# Mutating a nanobody against an archaeal Mrr domain protein

The target was the restriction endonuclease type IV Mrr domain-containing protein from a Thermoprotei archaeon.

Target sequence: MRDPANVSCGSELEEARDAVRRLLEGEGFKVELGGAVKGESGHEYKFDVVAWKKGRRICLDFAGPEKGTLLLAMAKALDVRDSDFLLLVRHAPSKLVEMLKGCKSFKAIPYEKLSDLLENLKSYLRSG

Starting nanobody, numbered sequentially rather than by an antibody scheme: QVQLVESGGGSVQAGGSLRLSCAASGSTSNIFGYGWFRQAPGKEREGVAALIKIGGVTYYADSVKGRFTVSLDNAKNTVYLQMNSLKPEDTALYYCAADRVITFGPIRTRDFDYWGQGTQVTVSA

Predicted complex (target, then binder):
């Protein structure tokens, strides 16, 4: 039985996540999609992408504009130490950046096209 | 690659003003943050001001708040530091910095990927 109304709307996110994985692997990282990392509190957090290379751990999430998503990202940034945490924000509005103004030591990569994200991420990986 | 070139430094008496410029060239479309740093002789380099391109959000060190203003001319890819009410303690080599990743919070050297060569500001009593 076919369900014609239930076409996946998440394929763009899946493709972006896979592209980020391939970029990280190409830069020498071992990658786990949906990986869990234990914070200082002992709580485990899931990330869209977790990557490791030579004692460097990078955790990446794709952001929605929802307030709850941002609050979770802030909690992760505070609790998961000894890792780079990057929030990947498509179509980042000025209002979102203003909401994050008071956050401490929190990083984001805004992008419009996936290719722009990959270019900036590649540069970030090579500078660190 | 991104290149940053500072200008506008010089000597001024206490209470005076200077405006520093930093022209960014190269692959600037993906630059989302700019910062100004300074280093006095015998001291560590410290963050002075920063600007996030999206939304125009600014940060300032407490020591310069109310006296210095950072701004960006997007059309010219040029960031400015307007320095008013200058004090001898502001004497330092001032550096422009740029970042392809938005960083919220403290203005730290390790968060910026690109650096200029610096321009000297000297404030005499």
């Amino acid at each position: 039985m076919r369900d014609p109304a239930n076409v996946s709307c998440g394929s763009e996110l899946e493709e972006a996540r896979d592209a980020v994985r391939r970029l990280l692997e190409g830069e020498g990282f071992k990658v786990e999609l949906g990986g869990a990392v234990k914070g200082e509190s002992g709580h485990e957090y899931k990330f869209d992408v977790v990557a490791w290379k030579k004692g460097r751990r990078i955790c990446l999430d794709f952001a929605g504009p929802e307030k709850g998503t941002l609050l979770l990202a802030m909690a992760k940034a505070l609790d998961v130490r000894d890792s780079d945490f990057l929030l990947l924000v498509r179509h980042a509005p000025s209002k979102l950046v203003e909401m994050l103004k008071g956050c401490k030591s929190f990083k984001a990569i805004p992008y419009e096209k996936l290719s722009d994200l990959l270019e900036n991420l590649k540069s970030y990986l090579r500078s660190g | 690659q991104v290149q940053l070139v500072e200008s506008g430094g010089g000597s001024v008496q206490a209470g005076g003003s200077l405006r520093l410029s930093c022209a960014a060239s190269g692959s600037t479309s993906n630059i989302f943050g700019y910062g100004w740093f300074r280093q006095a002789p015998g001291k560590e380099r410290e963050g002075v001001a920063a600007l996030i391109k999206i939304g125009g959000v600014t940060y300032y060190a407490d020591s310069v708040k109310g006296r210095f203003t950072v701004s960006l001319d997007n059309a010219k890819n040029t960031v400015y530091l307007q320095m008013n009410s200058l004090k001898p303690e502001d004497t330092a080599l001032y550096y422009c910095a740029a970042d392809r990743v938005i960083t919220f919070g403290p203005i730290r050297t390790r968060d910026f990927d690109y650096w200029g060569q610096g321009t000297q500001v000297t404030v005499s009593a």

Every structure and every judgment of binding below came from computation, not measurement.

## CDR3 and CDR1 contacts

The first variant, Thr103→Ser/Asp111→Asn, was predicted to bind worse than its parent, the starting nanobody. In the parent's CDR3, Thr103 hydrogen-bonded to target Lys107 and Asp111 formed a salt bridge with it. The variant lacked a methyl group and a negative charge and had no reliable pose, but neither mutation could be blamed individually.

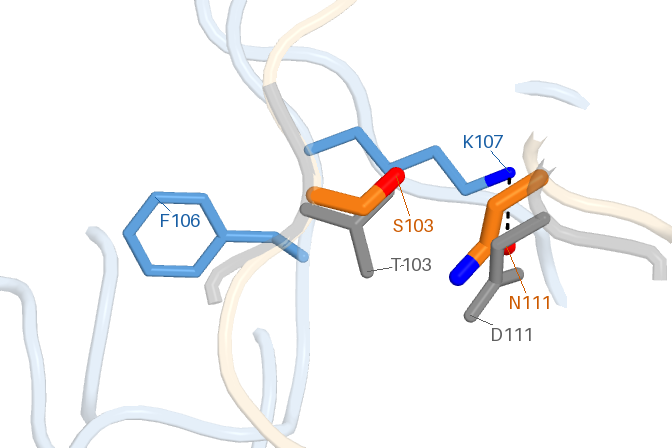
Thr103→Ser/Asp111→Asn beside target Phe106 and Lys107, with old side chains gray, new ones orange and target residues blue. Here and below, any dashes link polar atoms that lie close in one sampled model; the text goes by what most predictions agree on, which may be fewer bonds.

Ile31→Ser, in CDR1, was predicted to bind far worse. Ile31 had no stable contact with the target, so contacts did not explain the loss. Its hydrophobic side chain may have supported the loop's shape.

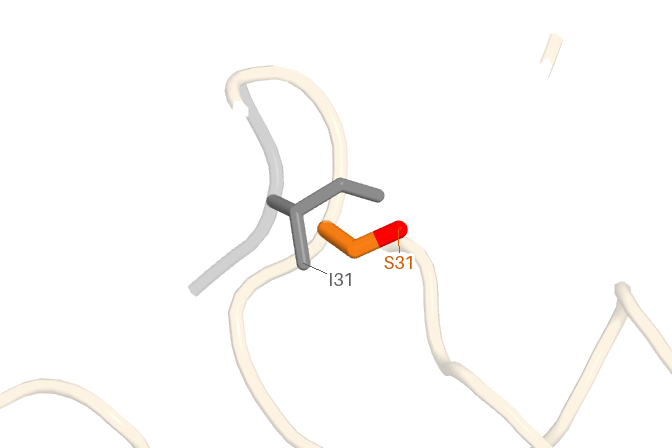
Ile31→Ser, with no target residue near enough to draw.

Next door, Asn30→Ile made predicted binding far worse. Asn30 had hydrogen-bonded through its backbone to target Asn120. The variant could not be placed with confidence, perhaps because isoleucine branches close to the backbone and restricts its conformation.

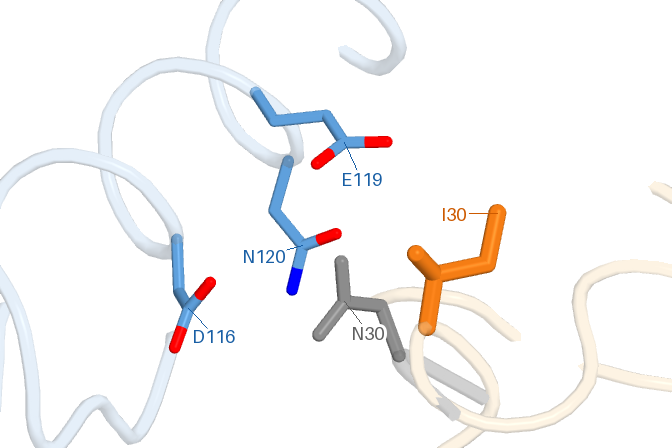
Asn30→Ile near target Asp116, Glu119 and Asn120.

## Packing by CDR2 and CDR3

With Ile52→Thr/Ile54→His, the nanobody was predicted to bind worse. Both CDR2 isoleucines had rested against target Val97, and Ile54 also met Pro110. More polar side chains probably suited this hydrophobic patch less well, although no dependable pose showed how.

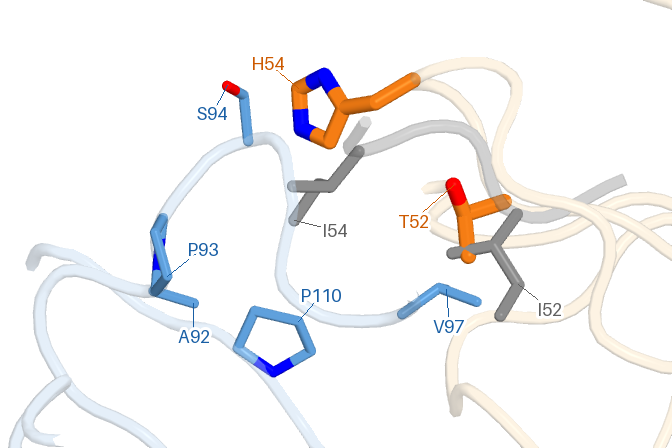
Ile52→Thr/Ile54→His near target Ser94, Val97 and Pro110.

The variant Arg100→Gln/Val101→Phe/Tyr114→Asn was predicted to bind worse. In the parent, Arg100 lay against target Asn120, Val101 fitted among Lys107, Ile109 and Tyr124, and Tyr114 grazed Ser123. A phenyl ring may have been too large for the valine's site, but the pose was uncertain and the mutations' effects could not be separated.

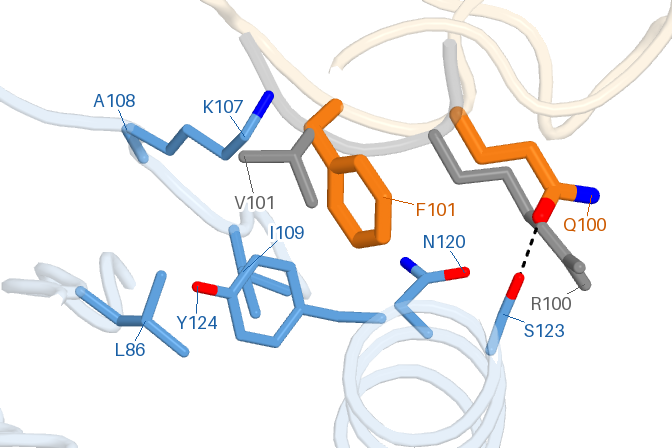
Arg100→Gln/Val101→Phe among target Lys107, Ile109, Asn120 and Tyr124.

Tyr114→Lys was predicted to bind about as well as the parent and was not kept. The tyrosine's marginal contact with target Ser123 disappeared, and lysine found no lasting partner. Elsewhere, nanobody Ile102 gained contact with target Val97, while CDR2 lost some packing on Glu98, Lys101 and Pro110.

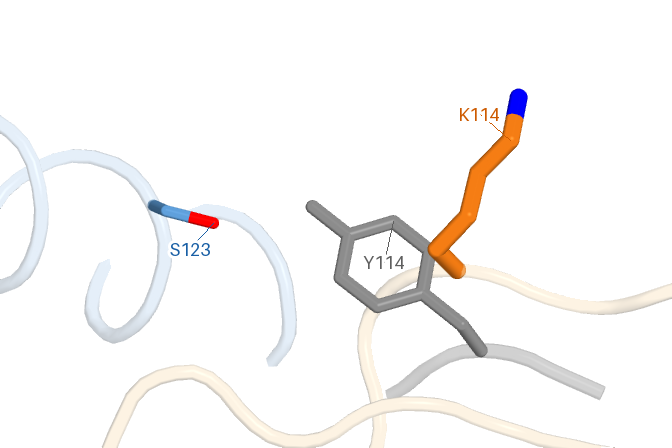
Tyr114→Lys beside target Ser123.

For Ile54→Val, the prediction was worse binding. Valine is just one carbon smaller, yet the variant had no convincing pose. The full reach of isoleucine was probably needed to cover target Val97 and Pro110.

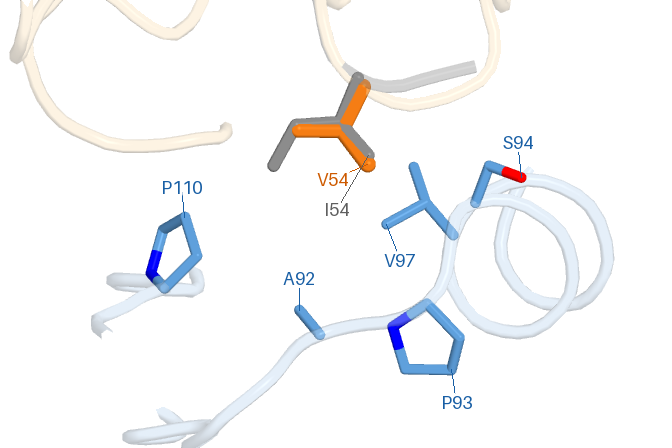
Ile54→Val near target Ser94, Val97 and Pro110.

## The CDR3 tip and flanking contacts

Phe104→Gly/Gly105→Ser/Asp113→Asn was predicted to bind far worse. Phe104 had nestled among target Val97, Leu100, Lys101, Cys103 and Phe106, its backbone hydrogen-bonded to those of Ser105 and Phe106. Gly105 had brushed target Cys103 and Lys104, and Asp113 had hydrogen-bonded to Ser127. Without a trustworthy pose, the loss could not be assigned to any one mutation, even removal of the ring.

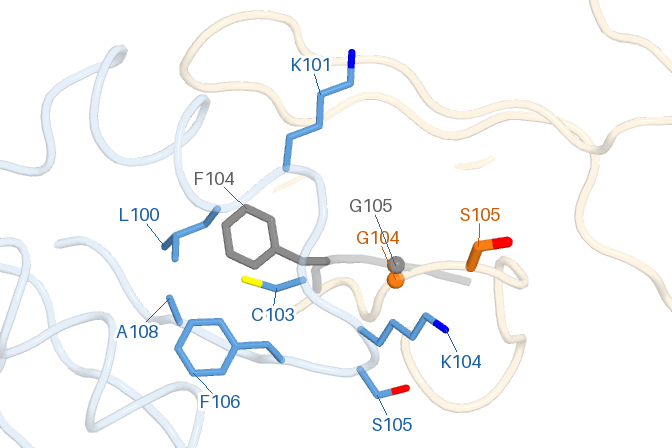
Phe104→Gly/Gly105→Ser laid onto the parent's pose, near target Leu100, Cys103, Lys104 and Phe106.

Combining Asn30→Lys/Tyr59→Asp/Thr103→Glu gave far worse predicted binding. Tyr59 had leaned on target Lys101 and hydrogen-bonded to its backbone, while Asn30 and Thr103 bonded to target Asn120 and Lys107, respectively. Placing acidic groups near lysines might look favorable, but burying charges is costly, and no credible pose emerged to show which change mattered.

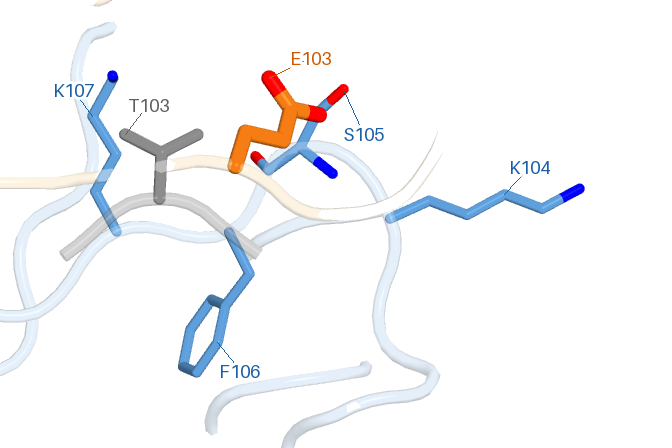
Thr103→Glu laid onto the parent's pose, beside target Lys104 through Lys107.

On its own, Gly105→Gln was predicted to bind far worse. Glycine had only skimmed target Cys103 and Lys104, and the variant's placement was unresolved. The loop may have needed glycine's small size or backbone freedom, which would also fit the earlier variant containing Gly105→Ser.

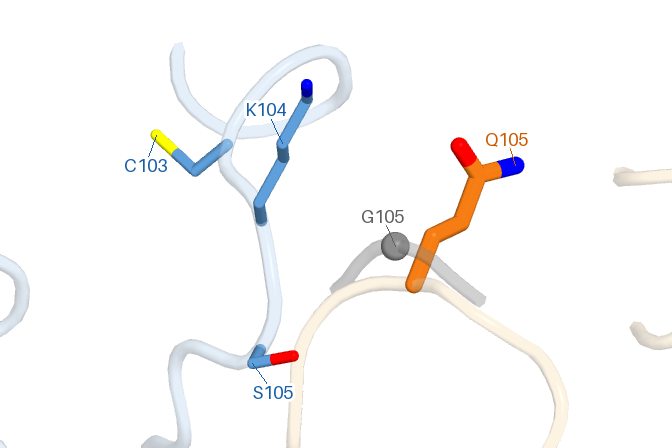
Gly105→Gln laid onto the parent's pose, beside target Cys103, Lys104 and Ser105.

Asn30→Gly/Phe32→Val/Phe104→Gly left predicted binding essentially unchanged, and the parent was retained. Gly30 and Gly104 kept backbone hydrogen bonds to target Asn120 and Phe106, respectively, and Val32 covered Pro110 as Phe32 had. The packing of Phe104 vanished, along with some contacts to target Lys101 and Lys107.

Meanwhile, nanobody Ser27 and Ser29 gained hydrogen bonds to target Glu119 and Asp116, and Ile52 reached Lys101. These gains may have compensated, since the Phe104 ring was dispensable in this combination.

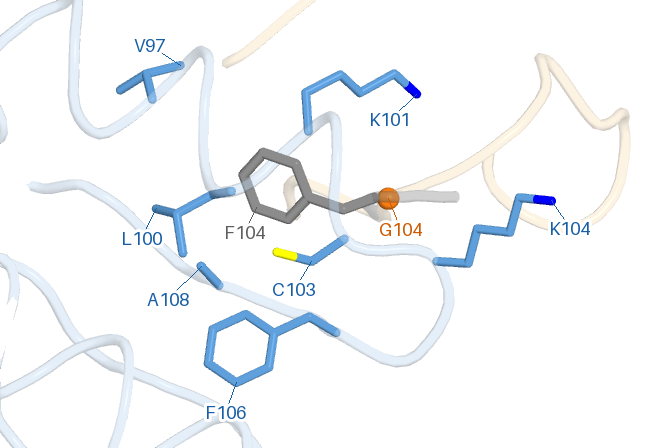
Phe104→Gly among target Val97, Leu100, Lys101 and Phe106.

## Around the rim

Thr103→Ser/Asp113→Ala was predicted to bind better and became the parent. Serine preserved the hydrogen bond to target Lys107, whereas alanine gave up the one to Ser127. That bond appeared expendable, but the contacts did not reveal why the pair helped.

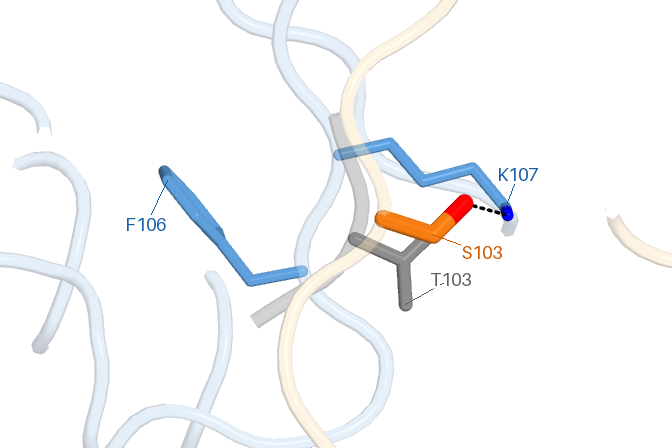
Thr103→Ser beside target Phe106 and Lys107.

Adding Gly56→Arg in CDR2 produced better predicted binding, and the mutation was carried forward. Neither residue made a persistent target contact. An effect on loop shape or longer-range electrostatics was possible, but the contacts offered no explanation.

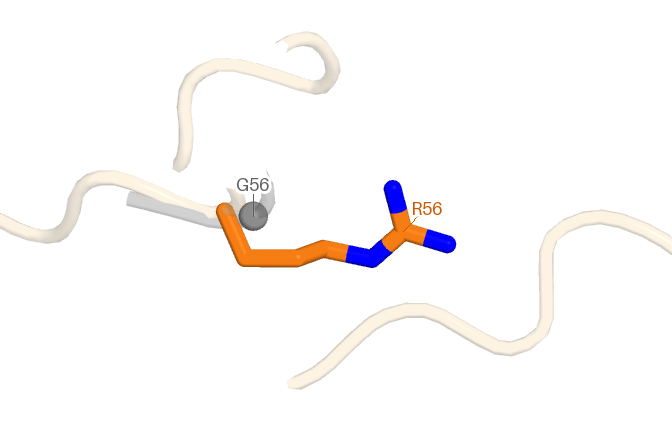
Gly56→Arg, with no target residue within drawing range.

The Phe32→Asn variant was predicted to bind worse and was dropped. Both side chains lay against target Pro110, but a polar amide was probably a poorer partner for proline's nonpolar ring. Hydrophobic valine had been tolerated here, albeit alongside other mutations.

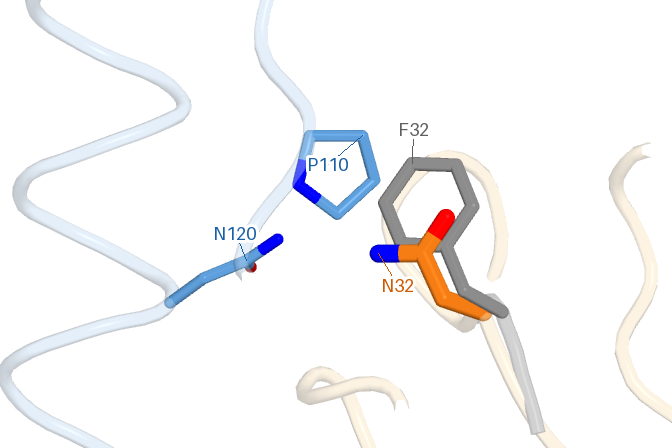
Phe32→Asn near target Pro110 and Asn120.

Pro106→Glu/Thr109→Pro/Asp111→Asn was predicted to bind better and replaced the parent. Unlike the proline, Glu106 reached target Lys104, whose charge it complemented. Position 109 still made no regular contact, and Asn111 exchanged the salt bridge to target Lys107 for a hydrogen bond. Nanobody Ile54 lost contact with target Ser94, as did Phe104 with Val97.

No single mutation could be credited. However, the parent now carried both mutations of the first variant, suggesting that their effect depended on the surrounding sequence.

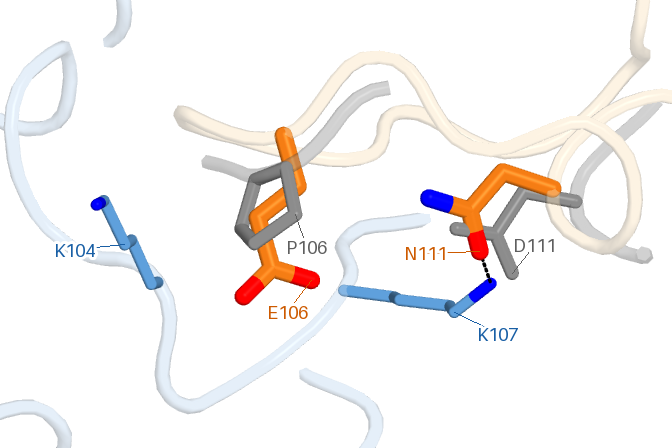
Pro106→Glu/Asp111→Asn with target Lys104 and Lys107.

With Asn30→Leu, the nanobody was predicted to bind better, and this variant became the parent. Asn30 had by then been touching and hydrogen-bonding to target Asp116. Leucine gave up that bond, kept the backbone bond to Asn120 and spread across Asp116, Glu119 and Asn120, while nanobody Glu106 lost its contact with target Lys104.

Even polar helix residues offer carbon atoms for packing. Leucine branches farther from the backbone than isoleucine, which may explain their opposite outcomes, although the parents also differed.

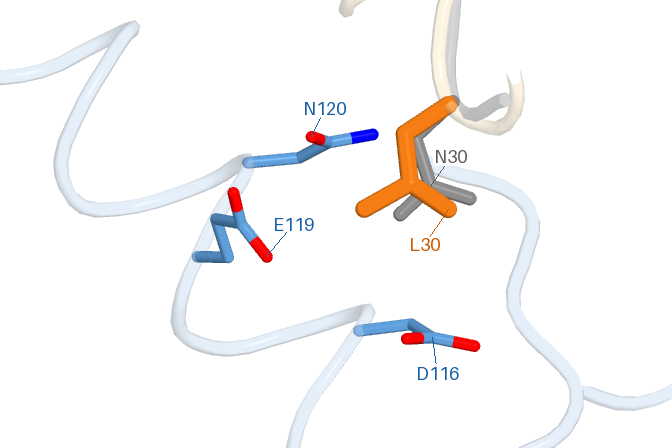
Asn30→Leu beside target Asp116, Glu119 and Asn120.

## The target strand and neighboring helix

Ile102→Leu was predicted to bind far worse. Ile102 had paired backbone to backbone with target Ala108 and pressed its side chain against Ala108 and Pro110. Leucine, though equal in size, yielded no reliable pose. Isoleucine's shape and preference for extended strands probably mattered here.

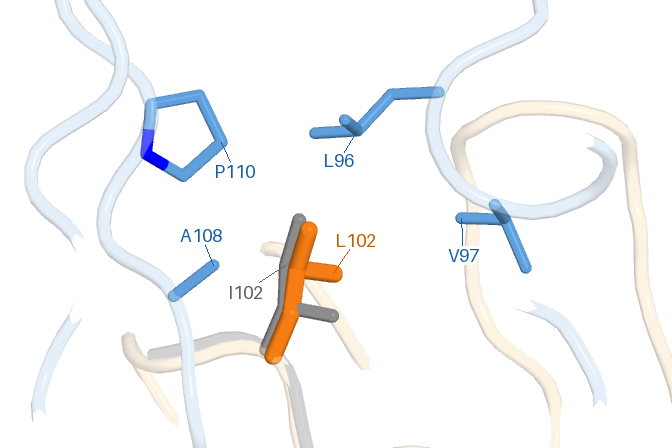
Ile102→Leu among target Leu96, Val97, Ala108 and Pro110.

Gly55→Tyr led to far worse predicted binding. Glycine had made only glancing contact with target Ser94 and Glu98. The variant's pose was uncertain, but a bulky ring may have crowded this helix or distorted the CDR2 turn.

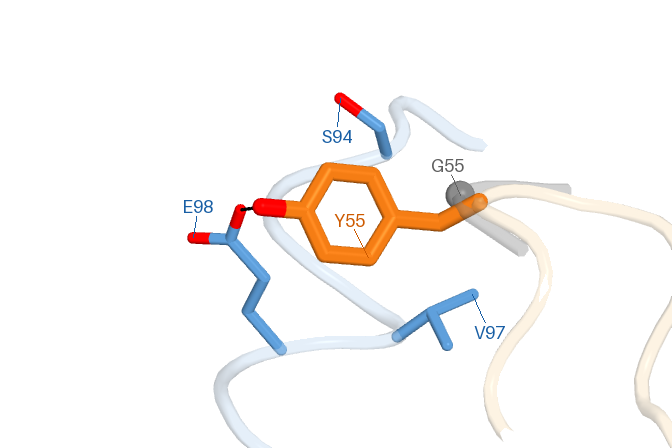
Gly55→Tyr near target Ser94, Val97 and Glu98.

## The interface as a whole

The best design carried Asn30→Leu/Gly56→Arg/Thr103→Ser/Pro106→Glu/Thr109→Pro/Asp111→Asn/Asp113→Ala. It was predicted to bind far better than the starting nanobody, with a confidently modelled interface.

Final sequence: QVQLVESGGGSVQAGGSLRLSCAASGSTSLIFGYGWFRQAPGKEREGVAALIKIGRVTYYADSVKGRFTVSLDNAKNTVYLQMNSLKPEDTALYYCAADRVISFGEIRPRNFAYWGQGTQVTVSA

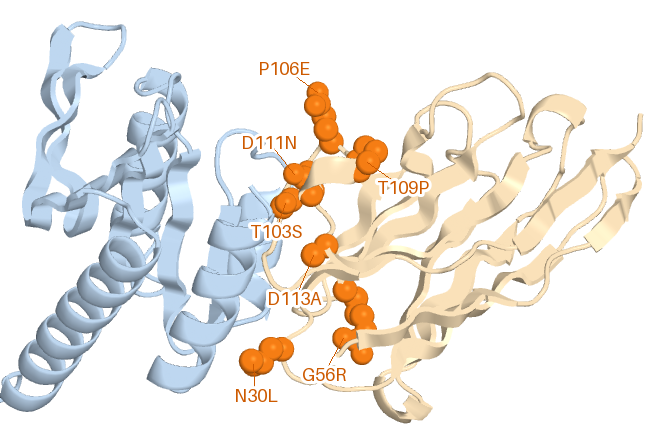
The final complex, with the target pale blue, the nanobody pale orange and side chains that differ from the start as orange spheres.

The predictions favored a binder whose CDR3 paired with the target strand from Lys107 to Pro110, using isoleucine at 102 and a compact hydrophobic residue, valine, at 101. Nearby, Arg100 formed a salt bridge to target Glu119 and hydrogen-bonded to Asn120, while neutral Asn111 sufficed for Lys107. Phe104 covered target Leu100, Phe106 and Ala108, although one combination managed without its ring.

In CDR2, the favored design set Ile52, Ile54 and Val57 over target Val97, with Tyr59 against Lys101. In CDR1, the predictions preferred a hydrophobic residue at 32 against target Pro110, and leucine at 30 along the helix bearing Asn120. They argued against replacing the nanobody's glycines at 55 and 105 with large residues, making positions 31 and 32 polar, shortening Ile54, or treating leucine and isoleucine as interchangeable at 30 and 102.